The target is the PTS sugar transporter subunit IIB from Lachnospiraceae.

Target sequence: MIRLLRVDDSFLYGKKALLWINATRAKVIVLIDNGLRFDYFAQSLLTMACPPQAELVFLDVEEARAAAGQYRNSREPVLMVAGSFSQLLGLSPSLEGVVRVNVGSVRESSSDELQALKKLREQDMEFEICDLPEDVPVRLE

Starting minibinder: MSEVDRLLRRFMRLLRANRKRVEAAGFSPKDARALFEGRDGEEFRDALAWLYRFVRRRSRRRRRRR

Predicted starting complex, target first:
Amino acid sequence: MIRLLRVDDSFLYGKKALLWINATRAKVIVLIDNGLRFDYFAQSLLTMACPPQAELVFLDVEEARAAAGQYRNSREPVLMVAGSFSQLLGLSPSLEGVVRVNVGSVRESSSDELQALKKLREQDMEFEICDLPEDVPVRLE
Amino acid sequence: MSEVDRLLRRFMRLLRANRKRVEAAGFSPKDARALFEGRDGEEFRDALAWLYRFVRRRSRRRRRRR
Repeated sequence: MIRLLRVDDSFLYGKKALLWINATRAKVIVLIDNGLRFDYFAQSLLTMACPPQAELVFLDVEEARAAAGQYRNSREPVLMVAGSFSQLLGLSPSLEGVVRVNVGSVRESSSDELQALKKLREQDMEFEICDLPEDVPVRLE
Repeated sequence: MSEVDRLLRRFMRLLRANRKRVEAAGFSPKDARALFEGRDGEEFRDALAWLYRFVRRRSRRRRRRR
């Protein structure tokens, strides 16, 4: 079961990861980013920075599309984090039934990112800005 | 051996294996040791998170030398 779908270009680590793992009871954290998938230095840093209760899995967009059904149907709670709206858009055909997206840290909005967000909204996805679980969610319009 | 000592050893090995990238970002192994010295596990992971953002950010932008 996918307990949370999040967009965050800093992904998830440290205290933030612990708070979200506790809030979702996640056992698996799937980090989806075409750049991160092959950046083994960054992967090592994130793995060491992640609390040990959850397993980190690094996928590119294509791998995540192929695996989405497994994570949707998994008995273990899954937390998914995409590195950008464009990559979430590439994954979205496989996320049937997931309509609410949590937005964390996103860097400067490019025209490609704004266009991807627009297309995701046209697919009836709803976006909330919420960096930490205790934050009051702010709807992204 | 404590979990923090184990993590620090892994961290220092990682930095040495990636020295060029770390130094290009303006971070040295001496700074790394000082950053993590005396921390507990949660503080250590937060420091790693800071370093990840630091190295990622600096590797995207060229630094003028001197």

All structures and outcomes here are computed predictions, untested by experiment.

## Trial 1: A49Y

Problem: How does A49Y, in the binder's third helix, compare with the start?

Solution: The two are level by the score, so the start remains the parent sequence. Tyr49 lies against target Tyr13, as alanine does. Elsewhere, new contacts from binder Leu51 and Arg56 may offset a lost hydrogen bond between binder Arg53 and target Tyr13.

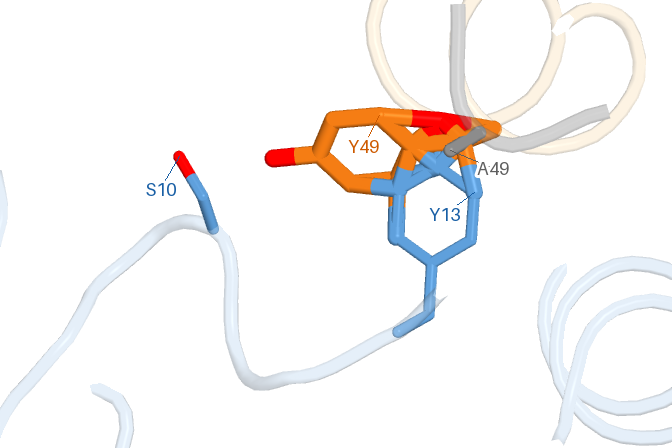
A49Y beside target Ser10 and Tyr13, with the old side chain gray, the new one orange and target residues blue. Only one of the repeated predictions is pictured each time, with dashes for its possible hydrogen bonds; the text goes by what most predictions agree on, which may be fewer bonds.

## Trial 2: A49Y+Y52F

Problem: What happens when A49Y is paired with Y52F, one helical turn away?

Solution: The pair is superior by the score and becomes the parent sequence. Tyr49 keeps target Tyr13, reaches Leu46 and hydrogen-bonds to the Ser10 backbone. Phe52 trades target Tyr13 for Phe11 while retaining Ala42, Leu45 and Leu46. Since A49Y alone is neutral, removing the hydroxyl at 52 probably suits this nonpolar patch, at least alongside Tyr49.

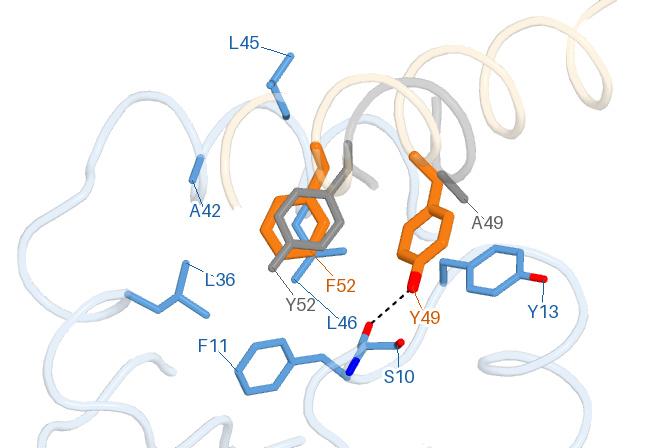
A49Y+Y52F among target Ser10, Phe11, Tyr13, Ala42, Leu45 and Leu46.

## Trial 3: R21L

Problem: What does R21L do in the first helix?

Solution: The substitution is inferior by the score. Leucine preserves the contact with target Phe41 but cannot replace arginine's salt bridge to target Asp39, the likely cost.

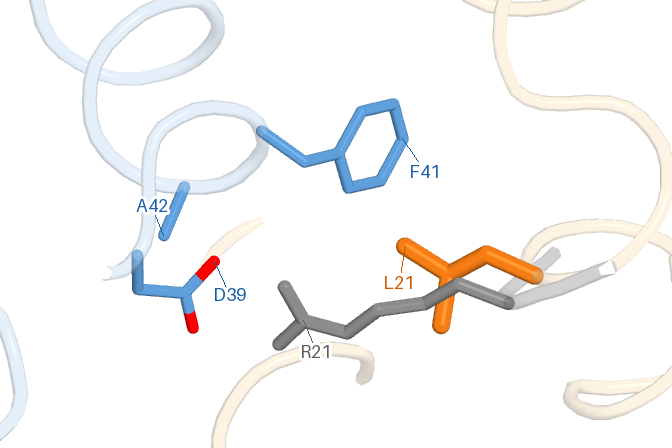
R21L near target Asp39, Phe41 and Ala42.

## Trial 4: R21V+R60E

Problem: How does the binder fare with two arginines replaced, in R21V+R60E?

Solution: By the score, it is inferior to the parent sequence. Val21 still meets target Phe41, but the salt bridges from Arg21 to target Asp39 and from Arg60 to target Asp9 both disappear, and Glu60 finds no lasting partner. This trial cannot apportion the cost.

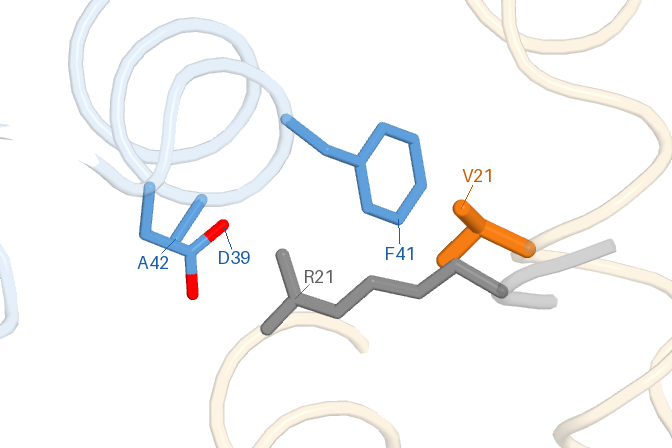
R21V near target Asp39, Phe41 and Ala42.

## Trial 5: L48A+R66Q

Problem: What follows from L48A+R66Q, which alters the third helix and the binder's last residue?

Solution: This variant is inferior by the score. Ala48 keeps leucine's partners, target Met48 and Ala49, and residue 66 has no stable contact in either form. The binder shifts, however, and its Arg10, Phe11 and Leu14 lose target Met48, Leu45 and Phe41, respectively. Those losses may outweigh new contacts from binder Pro29 and Lys30, though neither substitution can be singled out.

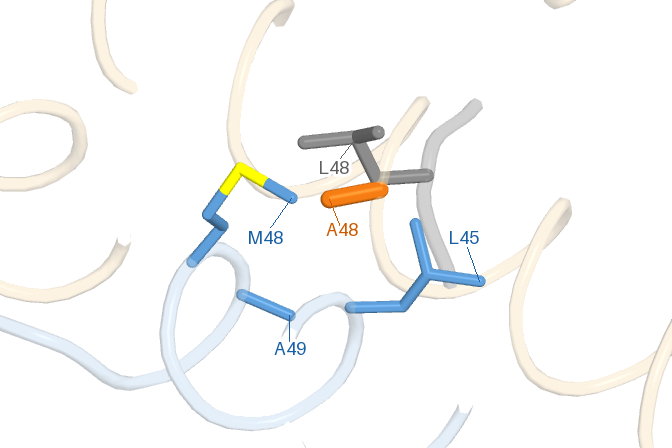
L48A facing target Leu45, Met48 and Ala49.

## Trial 6: R56Y

Problem: What is the effect of R56Y, which adds a ring to the third helix?

Solution: The score is essentially unchanged, and the parent sequence stays. Arg56 forms a salt bridge with target Asp33 and touches Ala42. Tyr56 instead rests against target Phe11 and Leu36, hydrogen-bonding to Asp33 and the Leu36 backbone, apparently an even exchange.

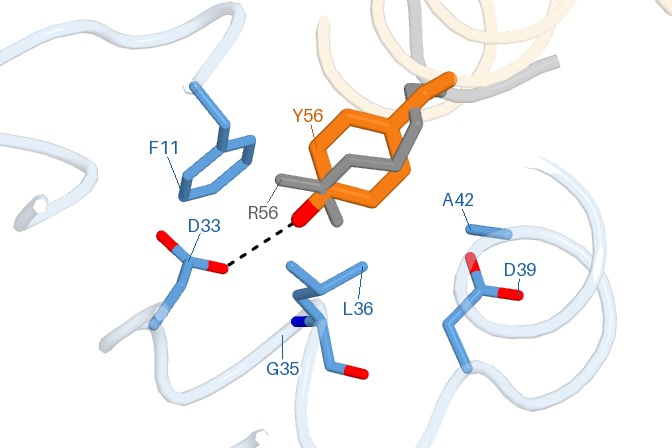
R56Y among target Phe11, Asp33, Leu36 and Ala42.

## Trial 7: F11G

Problem: F11G removes a side chain from the binder's first helix. What results?

Solution: The design is far superior by the score, and F11G is carried forward. Gly11 gives up phenylalanine's contact with target Leu45, but binder Leu14 and Phe44 now reach target Met48. The ring may have been keeping neighboring side chains from settling around that methionine.

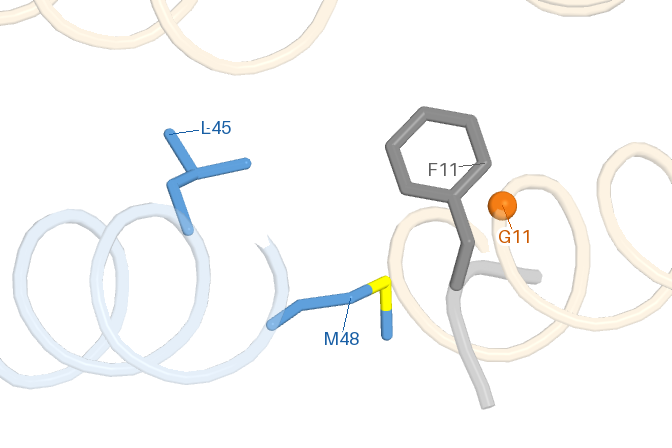
F11G opposite target Leu45 and Met48.

## Trial 8: L48A

Problem: How does L48A fare alone, with Gly11 in the binder?

Solution: It is superior by the score and joins the parent sequence. Alanine retains target Met48 and Ala49, while binder Phe36 gains a contact with Met48, plausibly because the smaller residue leaves room. Trial 5 has both binder Phe11 and Gln66, so the value of L48A appears to depend on context.

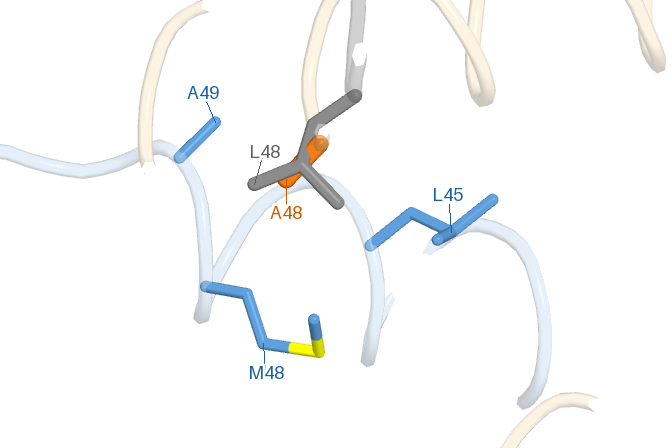
L48A beside target Leu45, Met48 and Ala49.

## Trial 9: G11L

Problem: What does G11L, a nonpolar substitution in the first helix, bring?

Solution: The result is far inferior by the score. Gly11 only grazes target Met48, and leucine makes no consistent target contact. Binder Phe36 also loses Met48, suggesting that bulk at 11 disturbs the fit around it.

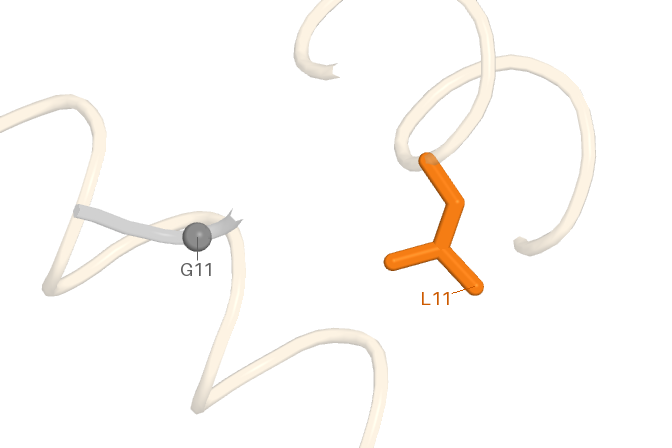
G11L, with the old binder overlaid on the new pose and no target residue close enough to draw.

## Trial 10: R65A

Problem: Does R65A, at the end of the third helix, matter?

Solution: It ties by the score and is not kept. Neither arginine nor alanine holds a target contact here, consistent with a position outside the interface.

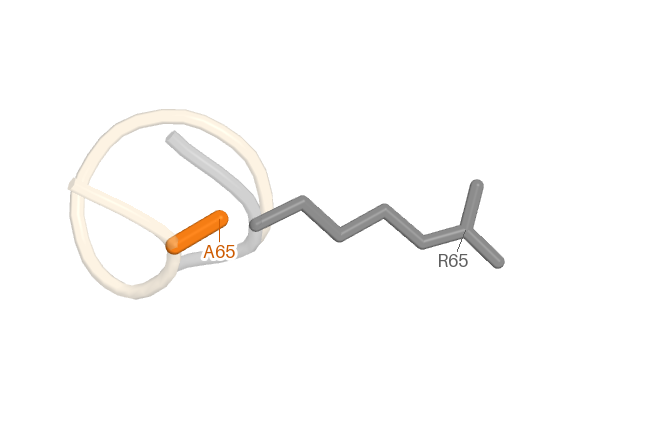
R65A, with no target residue near enough to show.

## Trial 11: R45D

Problem: R45D reverses a charge in the third helix. How does it compare?

Solution: By the score, R45D is far inferior. Arg45 lies against target Ala49 and Pro51, whereas the variant cannot be placed reliably on the target. Short, charged aspartate is probably a poor replacement for arginine's long carbon chain on this nonpolar surface.

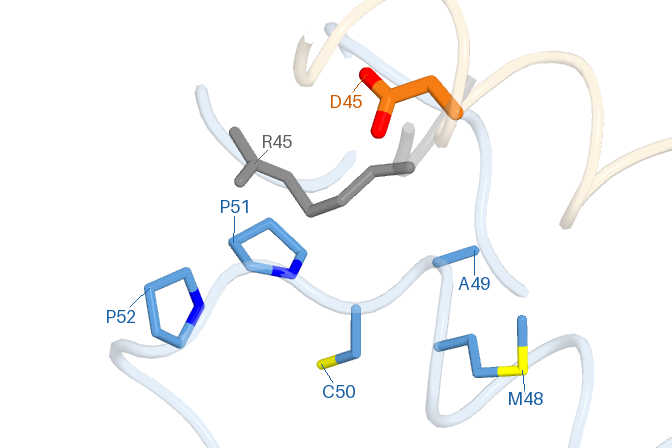
R45D overlaid on the earlier pose, near target Met48, Ala49 and Pro51.

## Trial 12: N18R

Problem: What comes of lengthening a first-helix side chain with N18R?

Solution: The design is far inferior by the score. Asn18 sits against target Phe41, and with arginine the binder's placement becomes uncertain. A long, charged residue may not fit beside the ring, but no dependable contacts are available to confirm this.

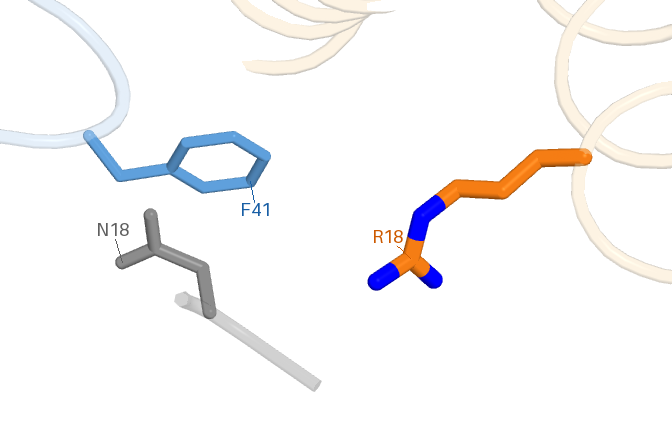
N18R overlaid on the earlier pose, beside target Phe41.

## Trial 13: G11L+L35V

Problem: What happens when G11L is combined with L35V in the second helix?

Solution: Together they are far inferior by the score. Neither new residue engages the target steadily, and binder Phe36 and Glu42 lose target Met48 and Lys15, respectively. G11L alone causes the same losses, so it probably suffices to explain the drop.

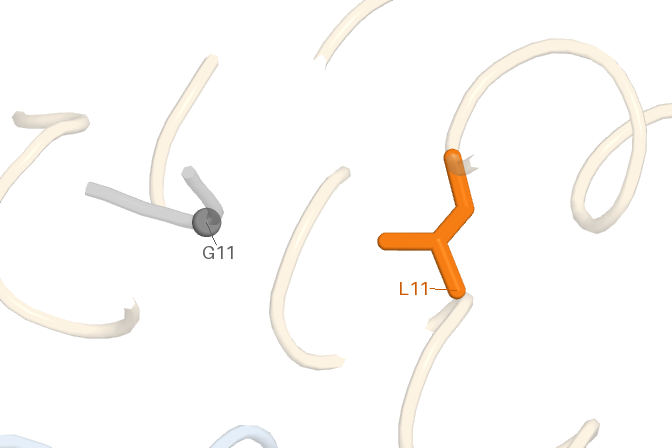
G11L, with the old binder superimposed on the new pose and no target residue within drawing range.

## Trial 14: E42Q

Problem: How does removing a third-helix charge with E42Q affect the design?

Solution: It is comparable by the score, leaving the parent sequence in place. Glu42 rests against target Lys15, while glutamine only brushes Gly14 and Lys15. New contacts from binder Asp46 and Tyr49 to those residues may compensate.

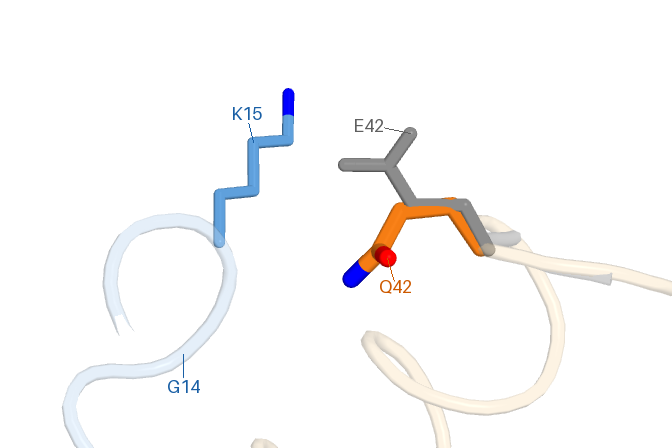
E42Q near target Gly14 and Lys15.

## Trial 15: R60E+R66Q

Problem: What does R60E+R66Q do by making the binder's tail less positive?

Solution: The score hardly moves, and neither substitution is kept. Glu60 ends Arg60's close approach to the like-charged target Arg107 but also loses the packing there, effects that may cancel. Residue 66 still has no regular partner.

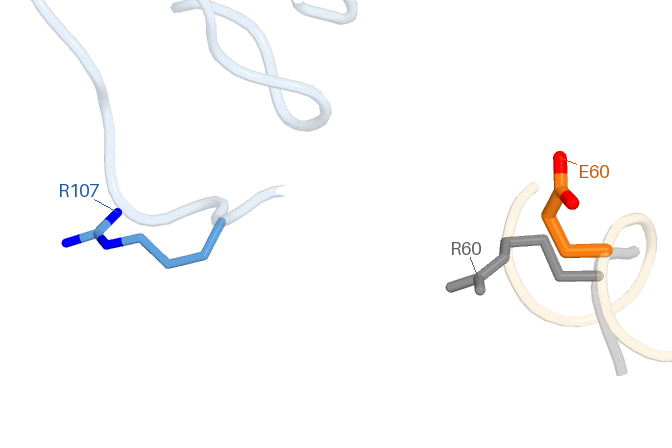
R60E near target Arg107.

## Trial 16: R21I

Problem: How does R21I, a branched substitution in the first helix, fare?

Solution: Isoleucine is far inferior by the score. Like leucine and valine, it keeps target Phe41 and forfeits the salt bridge to Asp39. That loss probably contributes, though the contacts do not explain the larger drop.

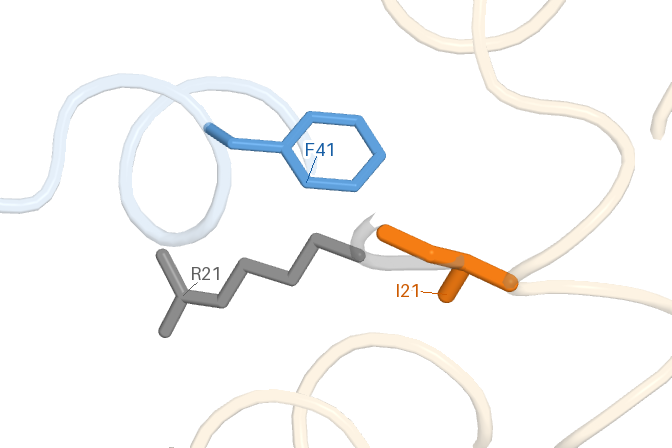
R21I beside target Phe41, with the old binder overlaid on the new pose.

## What the target wants

The best design carries F11G+L48A+A49Y+Y52F. It is far superior to the start by the score, and its interface is predicted with confidence.

Final sequence: MSEVDRLLRRGMRLLRANRKRVEAAGFSPKDARALFEGRDGEEFRDAAYWLFRFVRRRSRRRRRRR

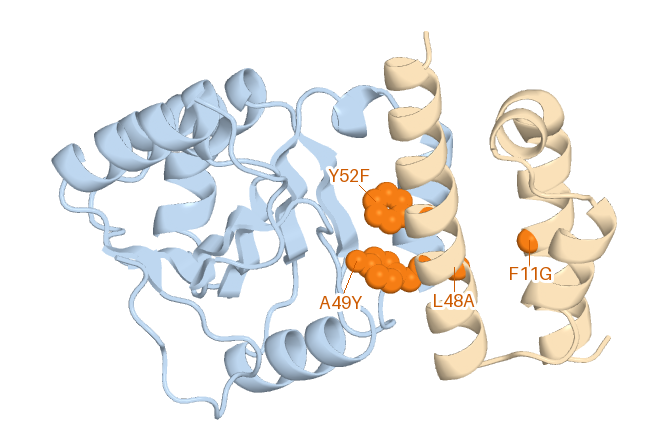
The final complex, with the target pale blue, the binder pale orange and side chains that differ from the start as orange spheres.

The predictions favor a binder that closely covers the target's nonpolar helical face. Binder Leu14, Leu15, Asn18, Val22 and Val55 gather around target Phe41, while binder Arg21 both touches that ring and pairs with target Asp39. On the third helix, the favored combination is Tyr49, whose hydroxyl can bond to the target Ser10 backbone, and nonpolar Phe52 against target Phe11, Ala42, Leu45 and Leu46. The binder's long Arg45 covers target Ala49 and Pro51.

Near target Met48, the predictions favor small residues, Gly11 together with Ala48, which appear to let binder Phe36 and Phe44 reach the methionine. They disfavor bulk at binder position 11, aliphatic replacements for Arg21, arginine at 18 and aspartate at 45. Binder positions 42, 56, 60, 65 and 66 each tolerate a substitution in at least one setting, without a predicted gain.